# Designing a helical minibinder against a RelE/ParE family toxin

A lone tyrosine stands out in this binding site, on a strand beside helices that carry both hydrophobic and positively charged side chains. The target is a type II toxin-antitoxin system RelE/ParE family toxin from Devosia, and the binder is an 81-residue minibinder that meets it with two helices. All structures here are computed models, and all outcomes are predictions rather than measurements.

Target sequence: MRAIYTPASLRDLKSIGDFIARDNSKRAKSFVAELRTSCRSLLSDSLRCPLQERWPGIRRMPVGNYLVLYLVLYRVLDDAVQIVRVLHSARDVDDLTH

Starting binder: MSEAQKELMRMVFDEFKDTVRLARERGKLKNPRVVRQVIRNGKTILNFLEENREDLGEMLKEFKEVFKEFLKEVEEAKKSQ

Modelled complex:
């Protein structure tokens, strides 16, 4: 099982890194560590997160804490977990109406 | 580019390297489905690094070598049937 990234997810990661670094350098480091751990857990248990009803086949994994929460949207393929988007829960999820 | 942005991109690159290493170790270089997925992922990462070469140039150089070696190994595996 391996992780693969869409172009949109890479742009999401860059945007998140920029945003978090402005507010709190400790949070930036802890977020990277949390994301690494969460993505590695998906490689061993990819079906643990609930399906997102809006987009068939897409699952939703929360990463972060009560102050700043991100959602990893991903799809399970045969031998891979495809990371589709990484969104700030309050800002970006509402923009995914289509 | 911030240090957090670079660390996130390093995470992505490290995961690609592990994918290539495991594909090699587990004899998957002749499996066309695995190879297509790795190539597609590698091209996506490569394009992103190229778009950001001013900040990620060292990582881009390293990634190109890893990806080129993978492609070479895939081609050699095809020749050995």
């Amino acid at each position: 099982m391996r992780a693969i990234y869409t172009p949109a997810s890479l742009r999401d990661l860059k945007s998140i890194g920029d945003f978090i670094a402005r507010d709190n350098s400790k949070r930036a480091k802890s977020f990277v560590a949390e994301l690494r751990t969460s993505c590695r857990s998906l490689l061993s248990d990819s079906l643990r997160c609930p399906l997102q009803e809006r987009w068939p086949g897409i699952r939703r994994m929360p990463v972060g804490n009560y102050l700043v929460l991100y959602l990893v949207l991903y799809r399970v393929l045969d031998d891979a977990v495809q990371i589709v988007r990484v969104l700030h829960s309050a800002r970006d999820v509402d923009d995914l109406t289509h | 580019m911030s240090e957090a942005q670079k660390e996130l991109m390093r995470m992505v690159f490290d995961e690609f390297k592990d994918t290539v290493r495991l594909a090699r170790e587990r004899g998957k270089l002749k499996n066309p489905r695995v190879v297509r997925q790795v190539i597609r992922n590698g091209k996506t990462i490569l394009n992103f690094l190229e778009e950001n070469r001013e900040d990620l140039g060292e990582m881009l150089k390293e990634f190109k070598e890893v990806f080129k070696e993978f492609l070479k190994e895939v081609e050699e595996a095809k020749k050995s049937q």

Every replacement is in the binder, and each variant is built on the baseline, the best design up to that point.

## Asn41→Phe

Asn41, on binder helix 2, rests against target Ile4 and hydrogen-bonds to the backbone of target Tyr5. Following Asn41→Phe, the complex is predicted to be more stable, and this variant becomes the baseline.

The ring gives up the hydrogen bond but touches both residues, so broader nonpolar contact probably explains the gain. Binder Glu15 also shifts, trading its hydrogen bond to target Tyr5 for bonds to target Arg2 and Ala3.

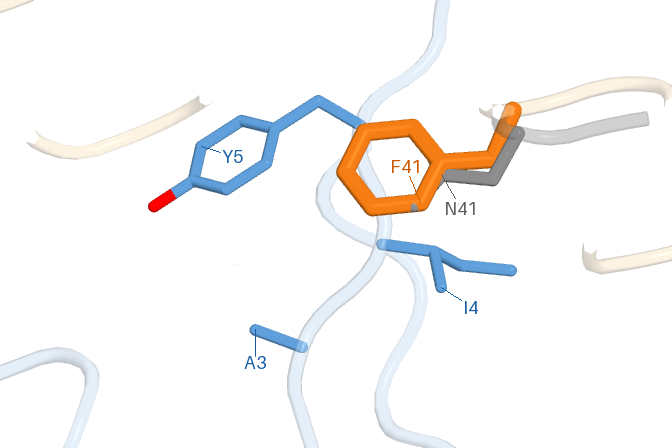
Asn41→Phe, with the old side chain gray, the new one orange, and target Ala3, Ile4 and Tyr5 blue. Only one of the repeated predictions is pictured each time, with dashes for its possible hydrogen bonds; the text counts only contacts that most of the models share.

## Asp18→Gln and Thr44→Met

Binder Asp18, on helix 1, forms a salt bridge with target Arg2, while Thr44, on helix 2, touches target Pro7 and Leu10. Carrying both replacements, the modelled complex appears far less stable than the baseline, which stays.

No reliable binding arrangement emerges. Lost charge or crowding by the longer methionine could be responsible, but the two cannot be separated.

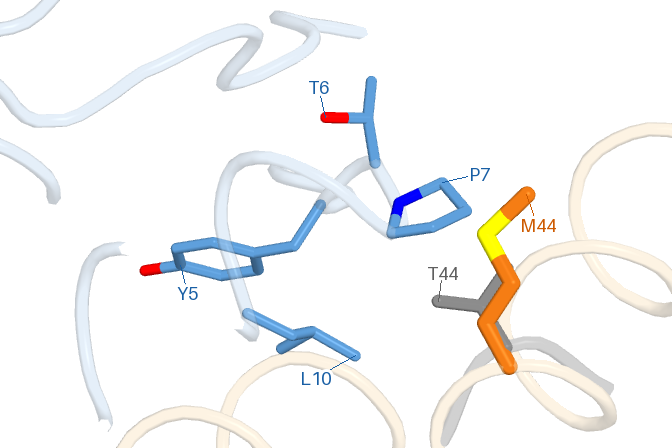
Thr44→Met beside target Tyr5, Thr6, Pro7 and Leu10.

## Arg33→Leu

Arg33, on helix 2, makes a salt bridge with Asp78 in a target loop. The predicted outcome of Arg33→Leu for target engagement is a loss, so arginine remains.

Leucine finds no steady partner. This acidic loop seems to suit a long, positively charged side chain.

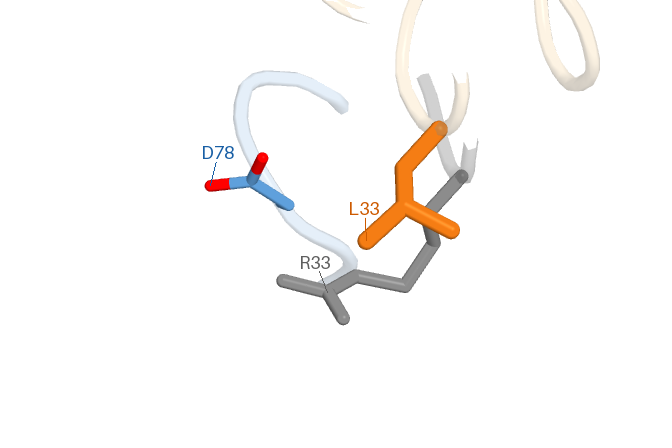
Arg33→Leu with target Asp78.

## Asp14→Glu and Asp18→Ser

These helix 1 aspartates form salt bridges with target Arg36 and Arg2, respectively. With both replaced, the binder is expected to hold the target far more loosely, and the variant is dropped.

The binder cannot be placed with confidence. Glutamate keeps its charge but reaches farther, whereas serine is neutral; either could upset the pairing with the arginines.

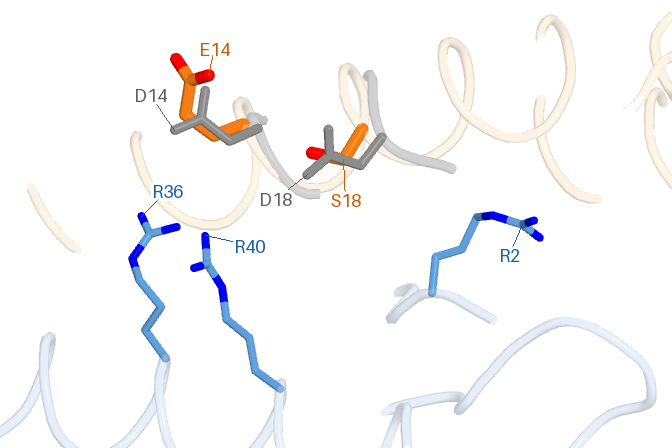
Asp14→Glu and Asp18→Ser with target Arg2, Arg36 and Arg40.

## Ala4→Val and Leu22→Asp

Ala4, early in helix 1, touches target Ala28; Leu22, farther along, lies against target Arg2. The prediction for this pair is a large gain of affinity, and both enter the baseline.

Valine reaches target Gly17 and Ala21 as well as Ala28, plausibly filling space among these small residues. Aspartate stays against target Arg2, now with a complementary charge. Either or both may drive the gain.

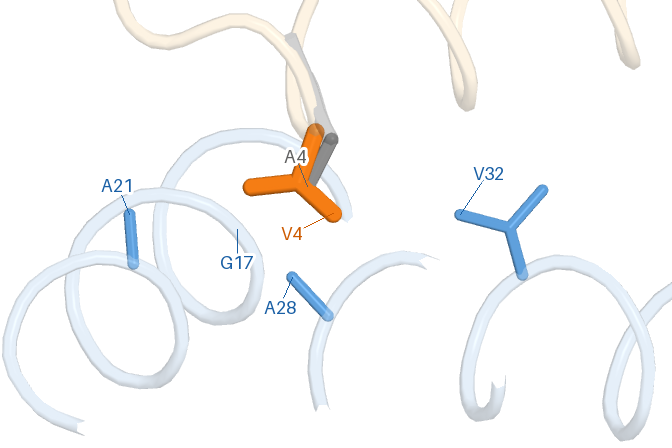
Ala4→Val among target Gly17, Ala21, Ala28 and Val32.

## Glu15→Thr and Val34→Leu

Glu15, on helix 1, pairs with target Arg2, hydrogen-bonds to the backbone of target Ala3 and leans on target Tyr5. Val34, on helix 2, touches target Asp79. Following both replacements, the modelled complex is about equally stable, and the baseline is unchanged.

Threonine still touches target Ala3 and Tyr5, and leucine still meets target Asp79, which gains a hydrogen bond from binder Asn31. Target Arg2 loses its salt bridges to binder positions 15 and 18, suggesting that these are dispensable or compensated.

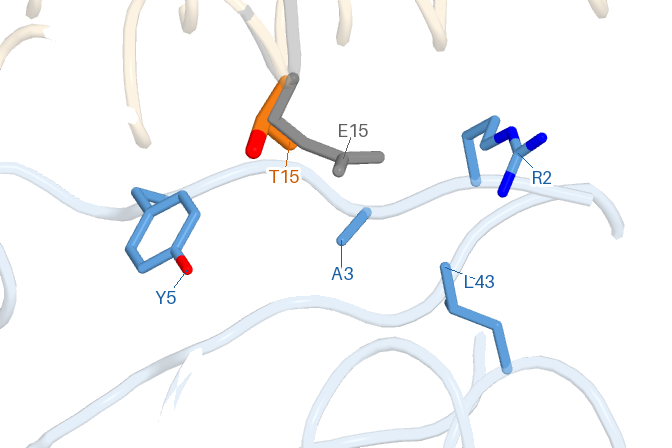
Glu15→Thr with target Arg2, Ala3, Tyr5 and Leu43.

## Met11→Asp and Glu15→Gly

Met11, on helix 1, lies against target Leu35 and Arg36, while Glu15 engages target Arg2, Ala3 and Tyr5. Carrying both replacements, the computed complex appears far less stable than the baseline, so neither is kept.

Aspartate gains a salt bridge to target Arg36 but leaves Leu35, and glycine only grazes target Ala3. Several contacts elsewhere also vanish. The new charge pair apparently cannot repay the lost packing, and glycine may also loosen the helix.

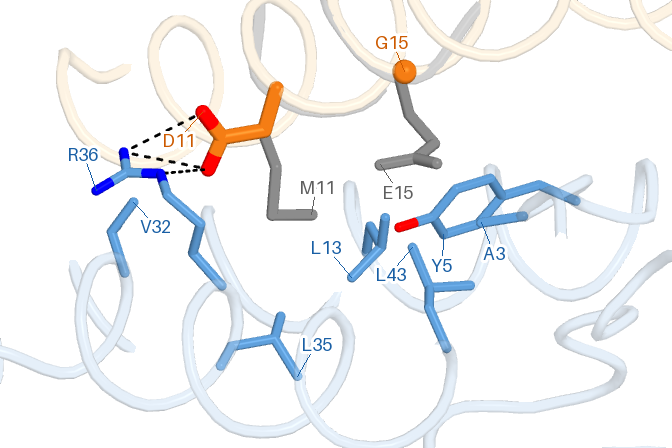
Met11→Asp and Glu15→Gly with target residues including Ala3, Tyr5, Leu35 and Arg36.

## Val4→Tyr

Binder Val4 sits among target Gly17, Ala21 and Ala28. The computed effect of Val4→Tyr on engagement is a loss, and valine stays.

Tyrosine keeps target Ala28 and reaches Lys29, but leaves Gly17 and Ala21. Its ring is probably too large for the space that valine fills.

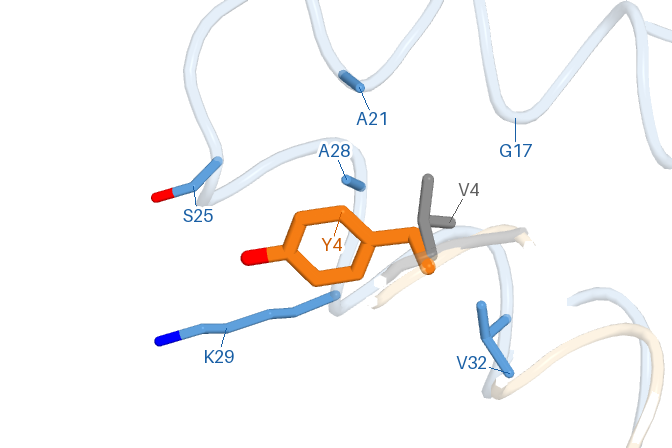
Val4→Tyr with target residues including Gly17, Ala21, Ala28 and Lys29.

## Val4→Ala and Glu15→Asn

Val4 covers that same patch of small residues, and Glu15 spans target Arg2, Ala3 and Tyr5. With both shortened, the design is predicted to bind far more loosely and is set aside.

Alanine touches only target Ala28. Asparagine keeps the backbone hydrogen bond to target Ala3 but loses Arg2 and Tyr5. Reduced packing at both positions may contribute, in unknown shares.

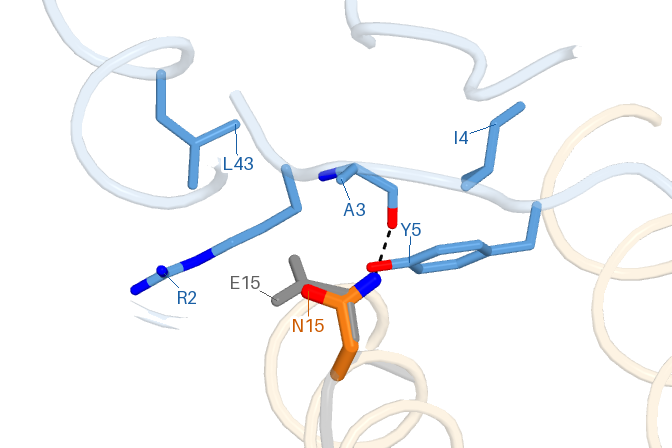
Glu15→Asn with target Arg2, Ala3, Ile4, Tyr5 and Leu43.

## Phe48→Trp

Phe48, on helix 2, rests on target Leu10 and Lys14. For Phe48→Trp, the prediction is a loss of affinity, so the baseline keeps phenylalanine.

Tryptophan touches the same residues, while some contacts rearrange on helix 1. The contacts do not explain the loss, though the larger ring may fit less comfortably.

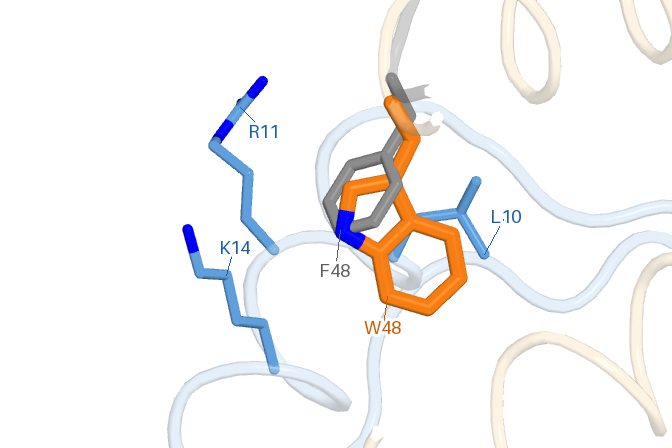
Phe48→Trp against target Leu10, Arg11 and Lys14.

## Thr19→Ser

Thr19, on helix 1, touches target Arg2 and hydrogen-bonds to the backbone of target Ala3. Following Thr19→Ser, the complex is predicted to be more stable, and serine is carried forward.

Serine preserves both contacts, but its neighbours shift. Binder Glu15 and Asp18 move their salt bridges from target Arg2 to Arg40, and binder Met11 reaches target Tyr5. Removing a methyl group may let the helix settle more favorably against the strand.

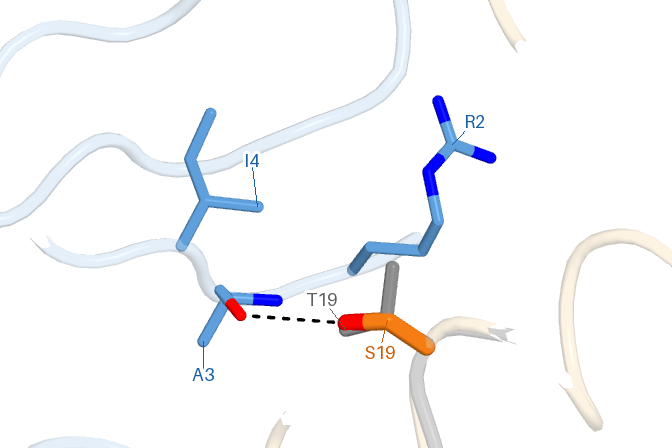
Thr19→Ser beside target Arg2, Ala3 and Ile4.

## Asn52→Tyr

Asn52, on helix 2, hydrogen-bonds to target Lys14. Carrying Asn52→Tyr, the modelled complex appears about as stable as the baseline, which is retained.

Tyrosine lies against the lysine instead, apparently exchanging a hydrogen bond for packing of similar worth.

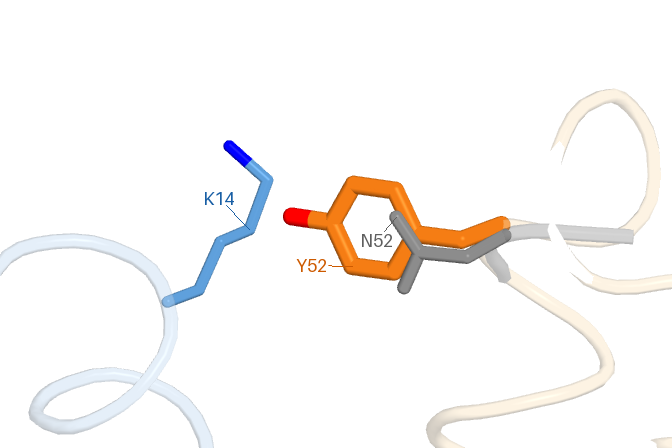
Asn52→Tyr with target Lys14.

## Met9→Gln

Met9, on helix 1, contacts target Leu13. The predicted outcome of Met9→Gln for engagement is essentially no change, and methionine stays.

Glutamine only brushes target Leu10, Leu13 and Lys14, suggesting that close packing at this position adds little.

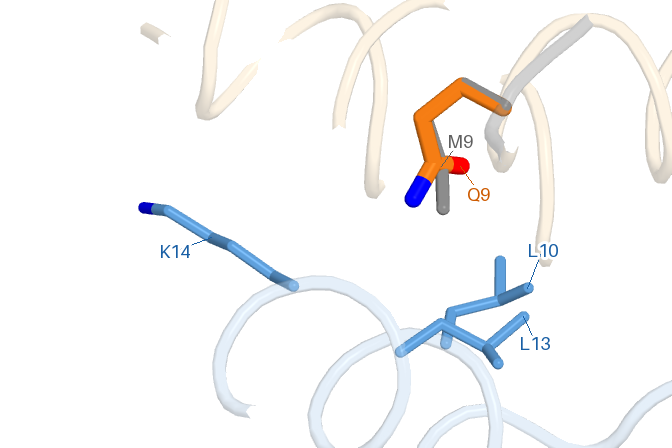
Met9→Gln near target Leu10, Leu13 and Lys14.

## Arg26→Lys and Thr44→Ser

Arg26, on helix 1, hardly reaches target Met1, while Thr44 touches target Pro7 and Leu10. With both replacements, the design is expected to bind much like the baseline, and neither is adopted.

Lysine forms a salt bridge with target Asp79, and serine keeps only target Pro7. These effects may be small, or they may cancel.

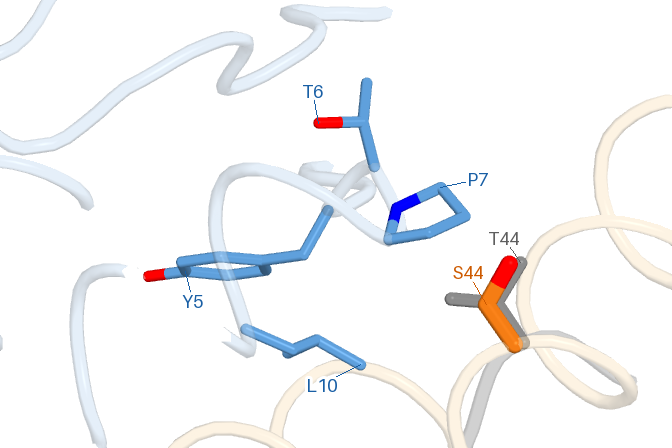
Thr44→Ser beside target Tyr5, Thr6, Pro7 and Leu10.

## Ser19→Gln

Binder Ser19 touches target Arg2 and hydrogen-bonds to the backbone of target Ala3. The prediction for Ser19→Gln is a loss of affinity, so serine remains.

Glutamine makes the same contacts, but binder Glu15 leaves target Tyr5 and Arg40, and binder Asp22 loses its hydrogen bond to the backbone of target Met1. Since serine outperforms both threonine and glutamine, small size probably matters here.

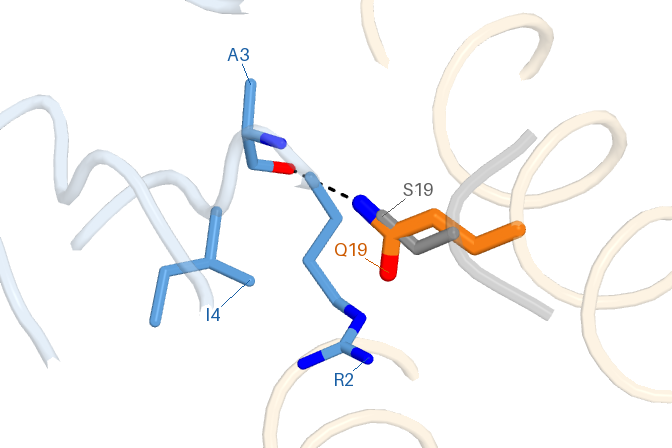
Ser19→Gln beside target Arg2, Ala3 and Ile4.

## Arg10→Gln and Val12→Glu

On helix 1, Arg10 skims target Arg36, while Val12 nestles against target Tyr5 and Leu10. Following both replacements, the complex is predicted to be far less stable, and the baseline stands.

The model gives no trustworthy placement. Putting a charge against a hydrophobic surface is the likelier cause, although Val12→Glu is not tested alone.

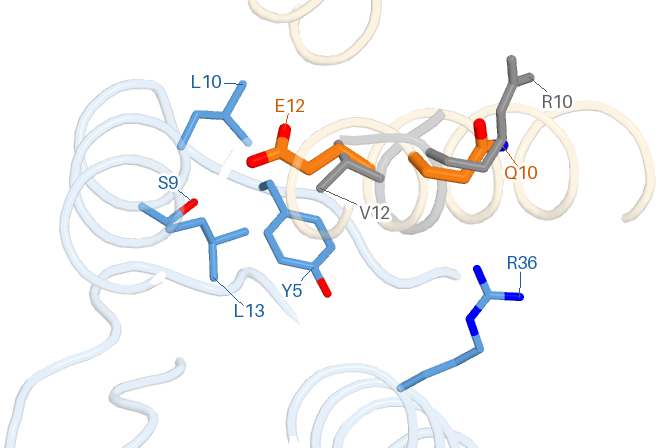
Arg10→Gln and Val12→Glu, laid onto the earlier design's pose, with target Tyr5, Ser9, Leu10, Leu13 and Arg36.

## The final design

The best design is the Thr19→Ser variant, which also carries Asn41→Phe, Ala4→Val and Leu22→Asp. Its predicted binding is far better than that of the starting design, and its interface is modelled with confidence.

Final binder: MSEVQKELMRMVFDEFKDSVRDARERGKLKNPRVVRQVIRFGKTILNFLEENREDLGEMLKEFKEVFKEFLKEVEEAKKSQ

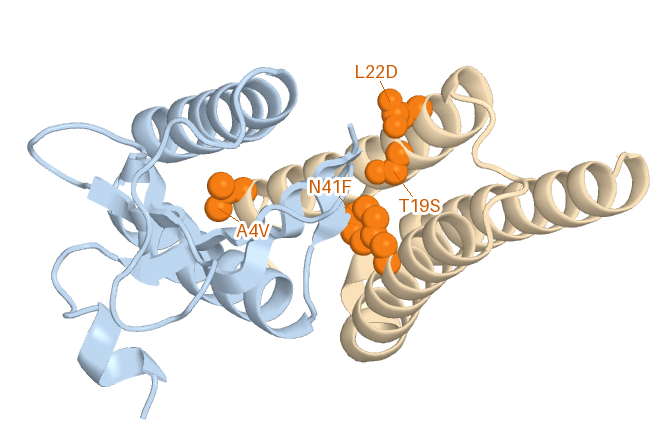
The final complex, with the target pale blue, the binder pale orange and side chains that differ from the start as orange spheres.

## What this target wants from a binder

The predictions favor a hydrophobic core of well-sized side chains. Binder Phe41 covers target Ile4 and Tyr5, binder Val4 fits among target Gly17, Ala21 and Ala28, and binder Phe48 rests on target Leu10 and Lys14. Binder Leu8, Met11 and Val12 complete the core, although Leu8 is never varied and the other two change only alongside other replacements.

Along the target strand, they favor a small hydrogen-bonding residue at binder position 19 and, less certainly, a side chain at position 15 that reaches target Tyr5. Around the core, they favor complementary charges: binder Asp14 with target Arg36, binder Glu15 and Asp18 with target Arg40, binder Asp22 with target Arg2, and binder Arg33 with target Asp78. Of these, only Arg33 is tested alone.

Binder positions 9 and 52 tolerate the replacements tried. The predictions disfavor extra bulk at positions 4, 19 and 48 and loss of the positive charge at 33. Paired replacements also caution against acidic residues at 11 or 12, glycine or asparagine at 15, and the tested combinations that remove the charge at 18.